# Design review: a minibinder against a Bacteroidota DUF4369 domain-containing protein

Target sequence: MKQYIAIPILAIFALSSCVEKESKIRVQNMLPKALVKNVEWGGIPISSQILPGQTSGTIIVYEDEPYYDIKLPASKPVKFYISLNGDLVYLQTKASFQLNEDDDLTIVIADTTQVFNPLLEKSFSIRNLLKNEPK

Starting binder, 80 residues: SLNLSPEDKAAAEAFKKAAEELKEAAALGESEAKLEAMGEKIRAYAEQVKNEKVRNRLLNRLSRMLDFIFSEIEIAKEQQ

Folding the sequences together gives this model.
């Protein structure tokens, strides 16, 4: 009876060495009043909508993904729309975020996040954008 | 790595090419009906993949891509 246990244990270890790695990414919207729309990281769609104070679903990033074709590790900015009072502004983070193999990454969008509108080519904080909306 | 048959590799590559074409068509402002039809063709490529794990990954990617594209269309309507 004890002889049977050793064989299954060795098979489990061998199978574990063949398991594909999974890297996880998600985005948290820490803006108290603004909706985040169509957030992506490095061309990978994360969520079409994140309500104020909410976190997106988790996206699993595979190195050999036929559609996304992204090699990890990768360091990419986040792009998204912000919606406040019916106005939509397209933004890109100044910082890039690195995802390694087997990482579990949560990217935070907050009012202190440094962003730019590609047409303006100047970085600013989201807080400053929100303060300049008088209505 | 996943051990895909030559047939599965060919279907996954067809999926990739068609998905890139769908992204281009969406960026060019093609009609929603055409984008829907292109999405159905891409789904058919994913469903040709016999490896269940890879097939499910491709179908999930297609679903997210379509959600993103149609949300982008709604965003464009809101900015008019």
């Amino acid at each position: 009876m004890k002889q049977y246990i050793a064989i299954p244990i060795l098979a489990i270890f061998a199978l574990s060495s063949c398991v594909e790695k999974e890297s996880k990414i998600r985005v948290q919207n820490m803006l108290p009043k603004a909706l985040v729309k169509n957030v992506e990281w490095g061309g990978i769609p994360i969520s079409s909508q994140i309500l104020p104070g909410q976190t997106s679903g988790t996206i699993i990033v595979y190195e050999d993904e036929p559609y996304y074709d992204i090699k990890l590790p990768a360091s990419k900015p986040v792009k998204f729309y912000i919606s406040l009072n019916g106005d939509l502004v397209y933004l890109q983070t100044k910082a890039s975020f690195q995802l390694n193999e087997d990482d579990d990454l949560t990217i935070v969008i907050a009012d202190t996040t440094q962003v730019f509108n590609p047409l303006l080519e100047k970085s600013f904080s989201i807080r400053n954008l929100l303060k300049n909306e008088p209505k | 790595s996943l051990n895909l048959s030559p047939e599965d590799k060919a279907a996954a590559e067809a999926f990739k090419k068609a998905a890139e074409e769908l992204k281009e068509a969406a960026a060019l402002g093609e009609s929603e009906a055409k984008l829907e039809a292109m999405g159905e063709k891409i789904r058919a490529y994913a469903e040709q993949v016999k490896n269940e794990k890879v097939r499910n990954r491709l179908l999930n990617r297609l679903s997210r891509m379509l959600d993103f594209i149609f949300s982008e269309i709604e965003i464009a309507k809101e900015q008019q």

The site spans target strands carrying K37, P45, I59, Y81 and L88, and loops carrying N38, S48 and the stretch from Y62 to Y68. Binder helix 3 makes most of the starting contacts, while helix 1 meets target P66 and Y67. All structures and outcomes here are computed, not measured.

Each variant is built on and compared with the reference, the best design so far. Its substitutions carry forward only if it becomes the new reference.

## Helix 3 and the surface beneath it

R61->K + D67->L changes an arginine that pairs with target E65 and lies against Y68, and an aspartate that grazes target S48. The variant is inferior by the score. The lysine keeps those contacts and adds a hydrogen bond to target Y67, while the leucine stays marginal, so the contacts do not explain the decline.

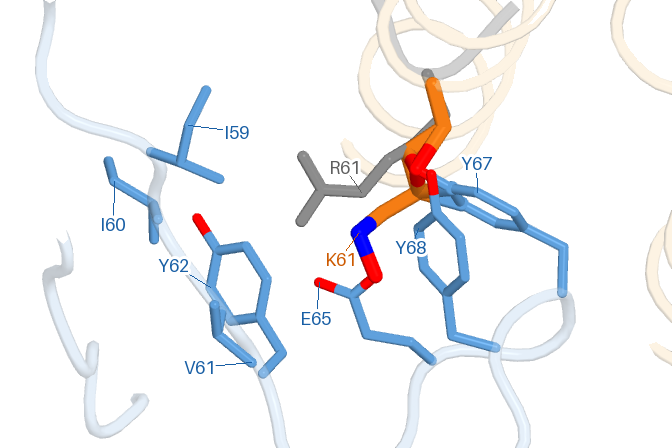
R61->K near target E65, Y67 and Y68, with the old side chain gray, the new one orange and target residues blue. Each close-up shows one of several predicted models, with close polar atoms joined by dashes; some don't hold up in repeat predictions, and the text doesn't count them.

E72->L + E78->D alters two glutamates, the first hydrogen-bonded to target N38 and Y81, the second salt-bridged to target K37. The pair is predicted to be deleterious. Leucine touches the same partners without bonding, and the shorter aspartate loses its hold on the target. Either polar loss could be responsible.

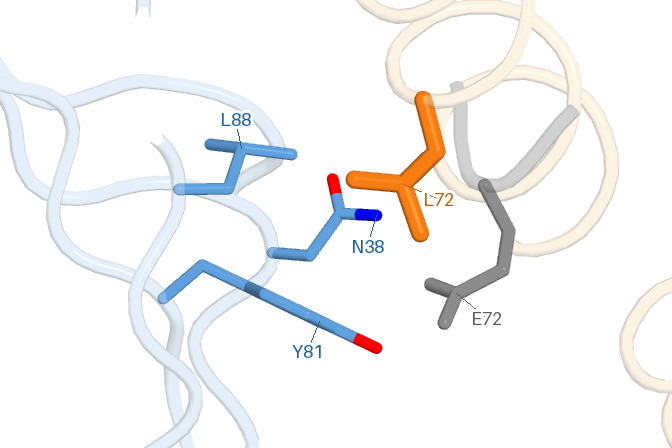
E72->L beside target N38, Y81 and L88.

S31->D + F68->I changes a loop serine outside the interface and a phenylalanine resting on target N38, V39, E40 and P45. The result is a far poorer predicted binder, with no reliable placement. Isoleucine may be unable to cover the ring's broad footprint, though that substitution is not isolated.

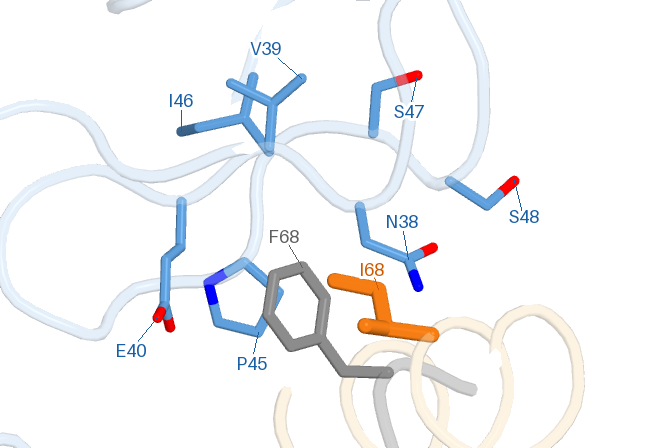
F68->I among target N38, V39, E40 and P45.

K23->R + R61->Y + S71->Y replaces a lysine with no steady contact, the arginine paired with target E65, and a serine bonded to target N38. It is far inferior by the score, and its binding mode is uncertain. Two new aromatic rings could crowd the interface.

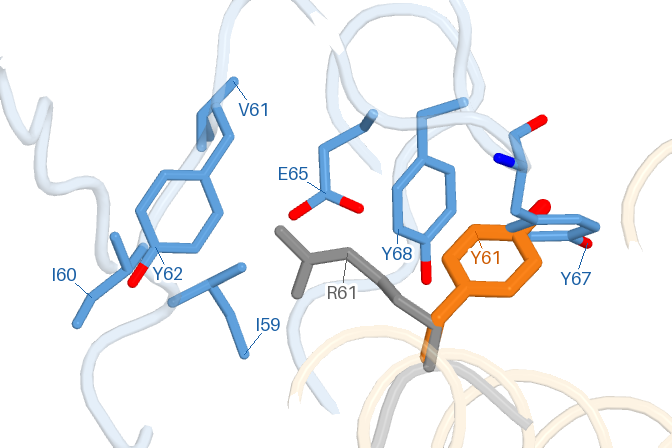
R61->Y, laid onto the reference pose, near target Y62, E65, Y67 and Y68.

R61->L + R64->Q + S71->H changes the same two helix 3 positions, plus an arginine lying on target I59. The set is predicted to be strongly deleterious. No dependable complex emerges, so the cause cannot be assigned.

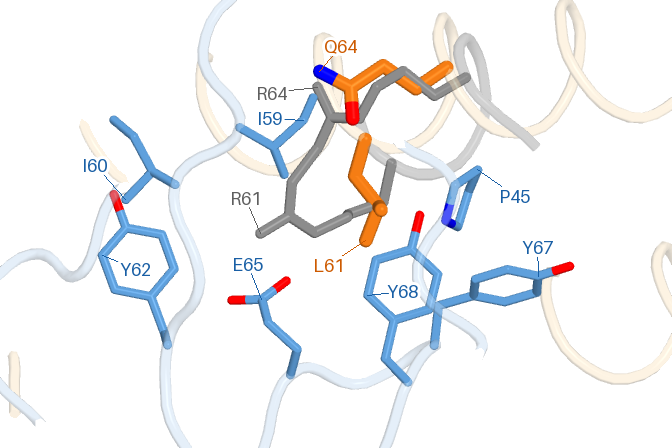
R61->L + R64->Q near target P45, I59, E65 and Y68.

R61->I alone replaces the arginine that contacts target E65 and Y68. It is predicted to be beneficial and becomes the reference. Isoleucine sits against target Y67 and Y68, and binder E20 and K23 gain hydrogen bonds to that Y67. The salt bridge is apparently dispensable, and a compact hydrophobic group seems to suit the tyrosines. The earlier leucine variant may have suffered from its different shape or its companion substitutions.

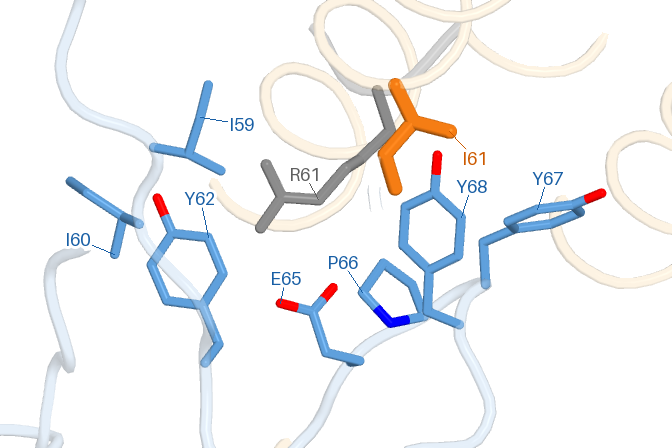
R61->I beside target E65, Y67 and Y68.

## The patch around target N38, Y81 and L88

V54->I + I75->R changes a valine that grazes target P66 and an isoleucine nestled against target K37, Y81 and L88. This is a much poorer predicted binder, with no trustworthy pose. A plausible cause is placing a positive charge on a largely hydrophobic patch beside a lysine.

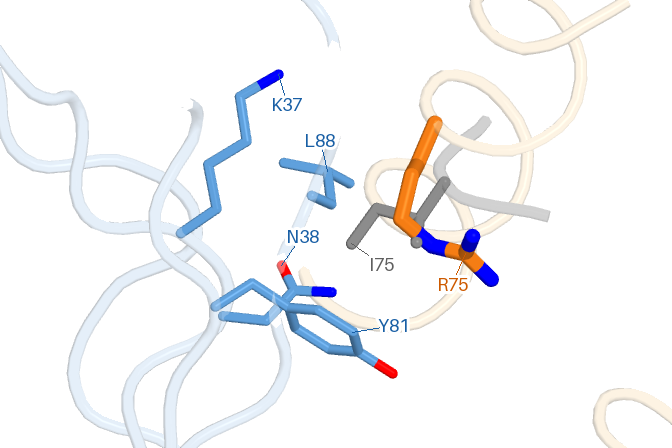
I75->R among target K37, N38, Y81 and L88.

L2->Q + F15->Y + Q79->F alters residues that respectively make a backbone hydrogen bond to target D64, touch target Y67, and bond to the backbone of target L88. The variant is far inferior by the score. Glutamine disengages, tyrosine moves to target P66, and phenylalanine touches L88 without the bond. Several helix 1 contacts with target Y67 also vanish, so the damage may come from both ends of the site.

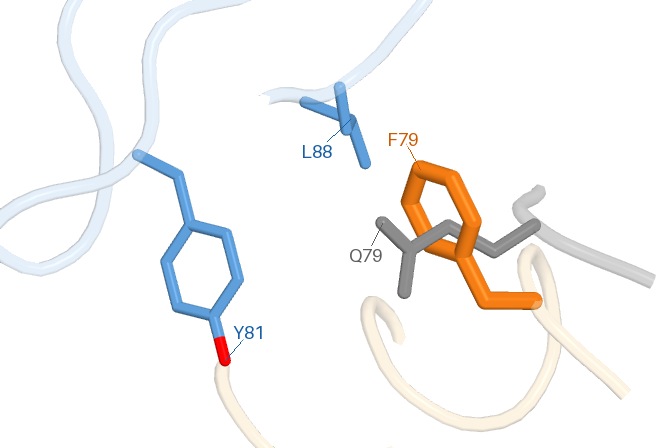
Q79->F beside target Y81 and L88.

F68->Y + E78->D adds a hydroxyl to the ring covering target N38, V39, P45, S47 and S48, and shortens the partner of target K37. The predicted effect is strongly deleterious. Tyrosine retains only N38 and P45, and aspartate again loses the salt bridge, probably for lack of reach.

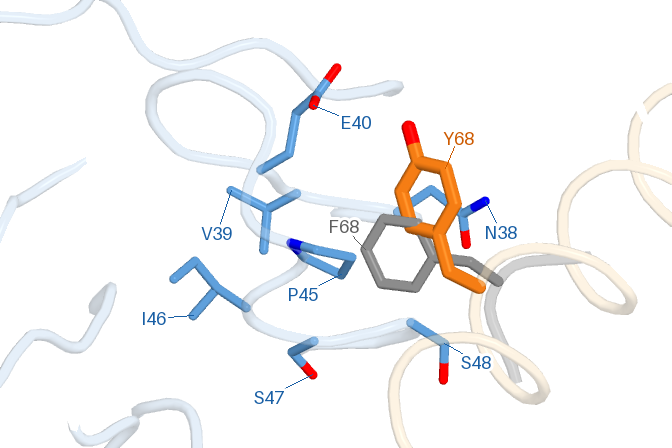
F68->Y among target N38, V39, P45, S47 and S48.

## The target Y67 loop and neighboring surfaces

A19->T + E20->I + F68->Y combines that ring substitution with changes to two binder residues contacting target Y67. It gives a poorer predicted binder. The pose shifts and both helix 1 positions disengage, although the tyrosine gains a hydrogen bond to target E40. Both F68->Y variants decline, which suggests a preference for phenylalanine without isolating it.

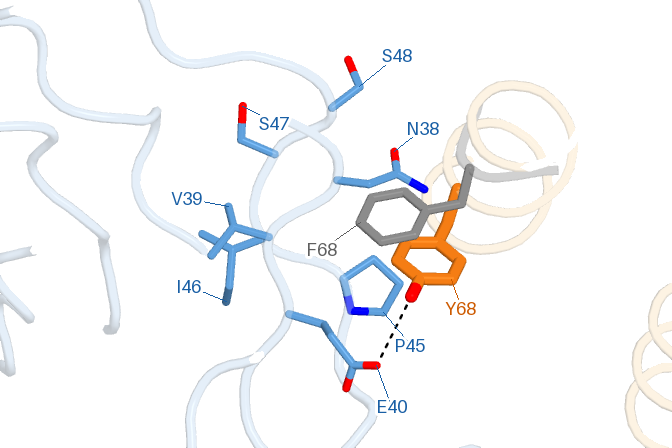
F68->Y near target N38, E40 and P45.

R57->L + M65->W replaces an arginine that pairs with target E20 and touches Y62 and P66, and a methionine on target Y67. The pair is inferior by the score. Leucine keeps only Y62, while tryptophan spans target P45 and Y67. Losing the salt bridge and two helix 1 hydrogen bonds to Y67 may outweigh the added packing.

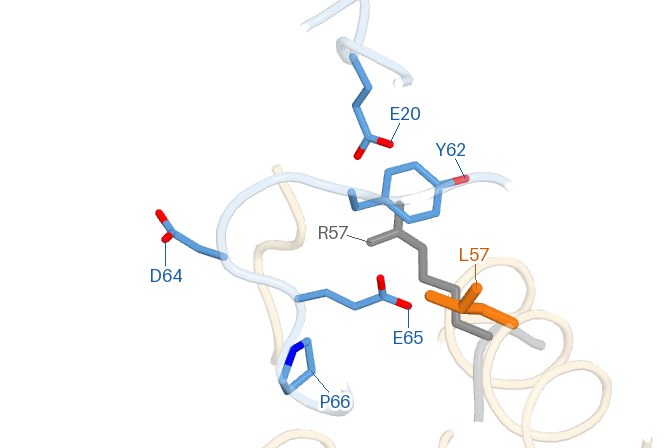
R57->L near target E20, Y62 and P66.

E20->K + S71->G changes binder side chains that hydrogen-bond to target Y67 and N38, respectively. It is predicted to be deleterious. Both bonds disappear, the pose moves, and binder A19 and K23 also lose interactions with Y67. A loosened grip on that loop is a possible reason.

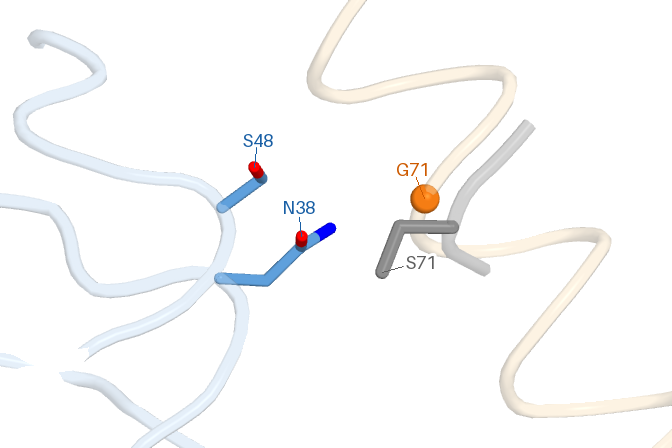
S71->G beside target N38 and S48.

A19->R + M65->Q puts polar side chains at two positions that lie against target Y67. The variant is superior by the score, and both substitutions carry forward. In a shifted pose, arginine bonds to the backbone of target Y67 and rests on Y68, while glutamine only brushes target P45. Binder K53 gains a salt bridge to target E22. The arginine's reach may help, but its effect cannot be separated from the glutamine's.

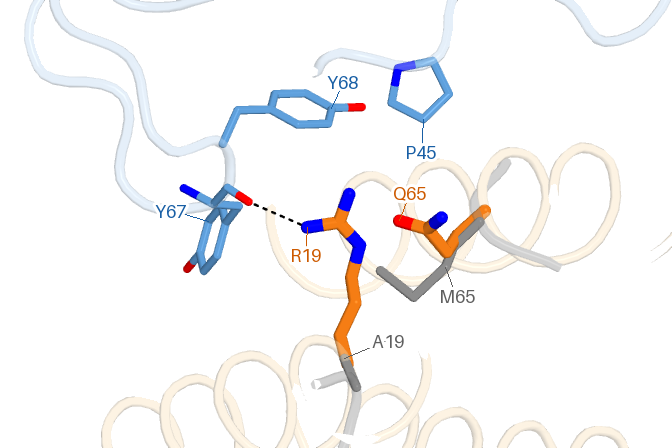
A19->R + M65->Q near target P45, Y67 and Y68.

A12->E + E21->A + E72->K changes an alanine on target Y67, a glutamate without steady contact, and the glutamate bonded to target N38 and Y81. This is a poorer predicted binder. Binder E12 gains a hydrogen bond to Y67, but the lysine scarcely meets either former partner, making it the likelier liability.

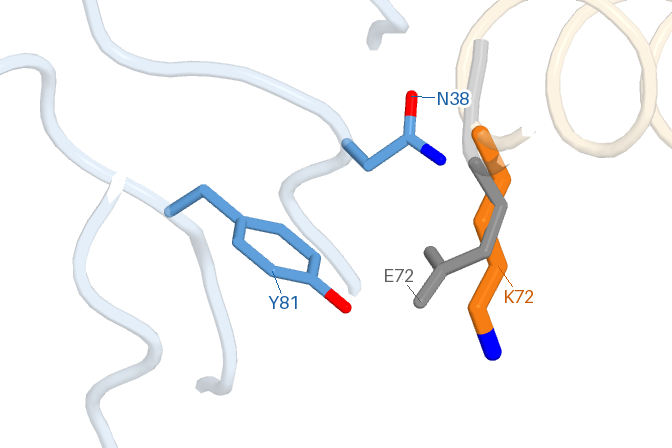
E72->K beside target N38 and Y81.

## The surface from target P45 to N38

F15->W + R64->V enlarges a ring that now has no steady target contact and shortens the residue on target I59. The pair is predicted to be beneficial and enters the reference. Tryptophan reaches target Y67 and valine settles on target P45. Either nonpolar contact could supply the gain.

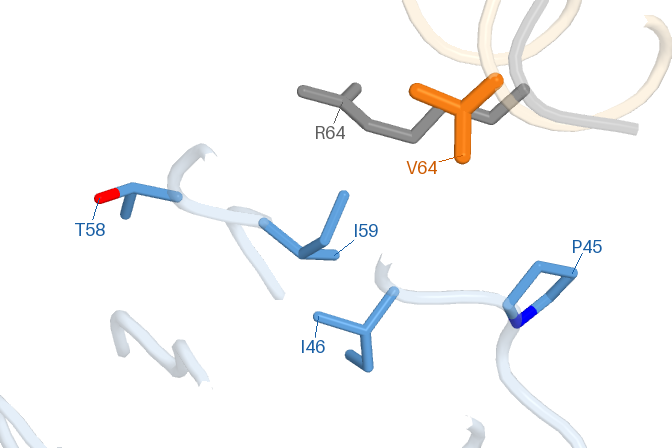
R64->V among target P45, I46, T58 and I59.

K16->M + I75->T replaces a lysine that bonds to the target P66 backbone and touches Y67, and the isoleucine against target N38, Y81 and L88. By the score, it is inferior. Methionine packs without the bond. Threonine bonds to target K37 but otherwise keeps only L88, and binder E72 loses its hydrogen bonds. As with arginine, a polar group seems ill suited to binder position 75.

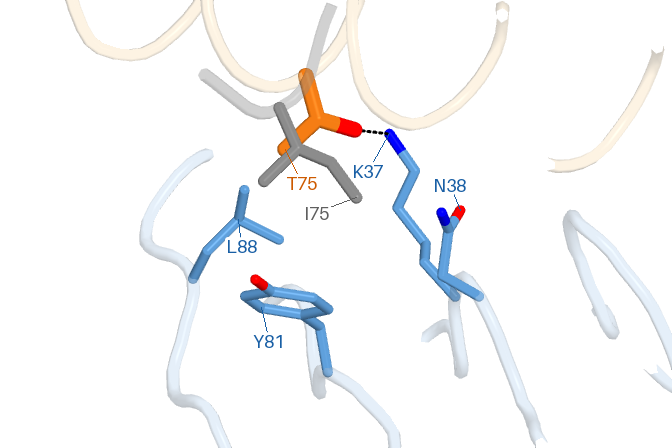
I75->T among target K37, N38, Y81 and L88.

A12->E + E21->A + S71->G changes an alanine now only grazing target Y67, the noncontacting glutamate, and the serine bonded to target N38. The result is a better predicted binder and the new reference. Binder E12 hydrogen-bonds to Y67, binder V64 adds target I46, and binder D67 bonds to the side chain and backbone of target S48. Glycine makes little contact itself but may let the helix settle closer. All three substitutions appeared earlier in inferior variants, so their value seems to depend on context.

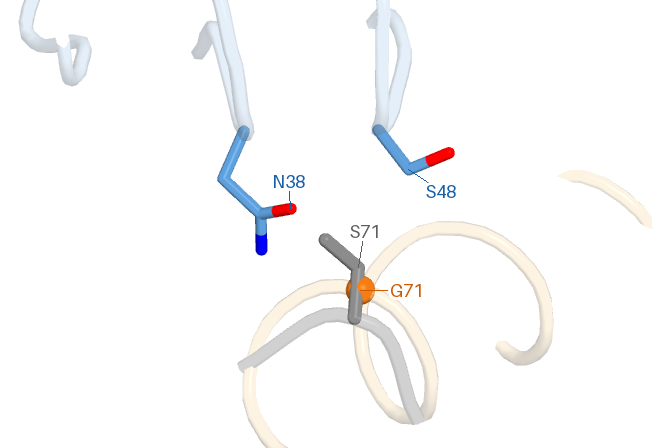
S71->G near target N38 and S48.

S1->N + E72->T changes a serine bonded to target E20 and a glutamate that by now only skims target N38. The pair is predicted to be neutral, and the reference stands. Asparagine loses the first contact while threonine bonds to N38; the changes may offset each other, or both may matter little.

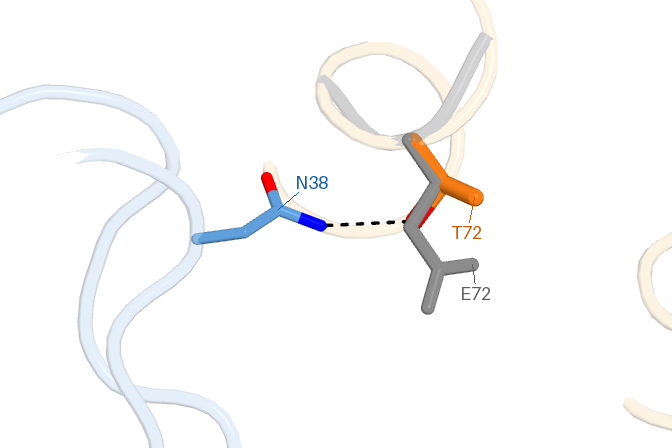
E72->T beside target N38.

## The whole interface

The best design carries A12->E + F15->W + A19->R + E21->A + R61->I + R64->V + M65->Q + S71->G. It is far superior to the start by the score, and its interface is predicted with confidence.

Final sequence: SLNLSPEDKAAEEAWKKAREALKEAAALGESEAKLEAMGEKIRAYAEQVKNEKVRNRLLNILSVQLDFIFGEIEIAKEQQ

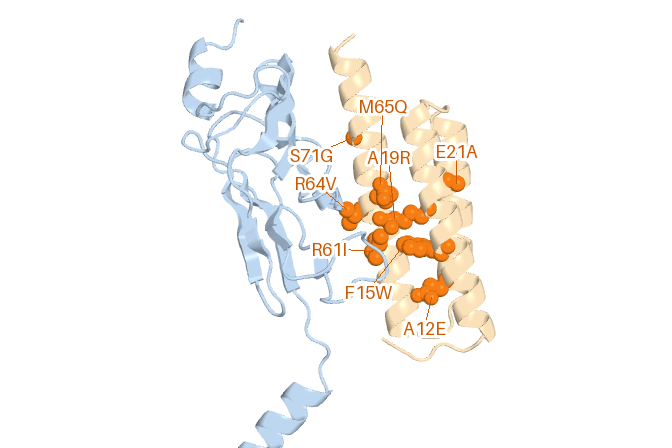
The final complex, with the target pale blue, the binder pale orange and side chains that differ from the start as orange spheres.

The predictions favor a binder that surrounds target Y67. A compact hydrophobic isoleucine at binder position 61 has the clearest support, as the only substitution tested alone. Binder W15, K16, R57 and L58 add packing around the tyrosine, while E12 and R19 supply hydrogen bonds to its side chain and backbone.

Along binder helix 3, they favor a small nonpolar V64 on target P45, I46 and I59, and phenylalanine at 68 over target N38 and P45. Binder D67 provides a polar partner for target S48, with glycine at 71 in this setting. At the helix end, hydrophobic I75 covers target Y81 and L88, and E78 is long enough to reach target K37.

The predictions disfavor replacing binder F68, polar or charged groups at 75, aspartate at 78, bulky rings at 71, and removing the polar contacts of R57 or an engaged E72. These cautions all come from combined substitutions, so each remains an inference.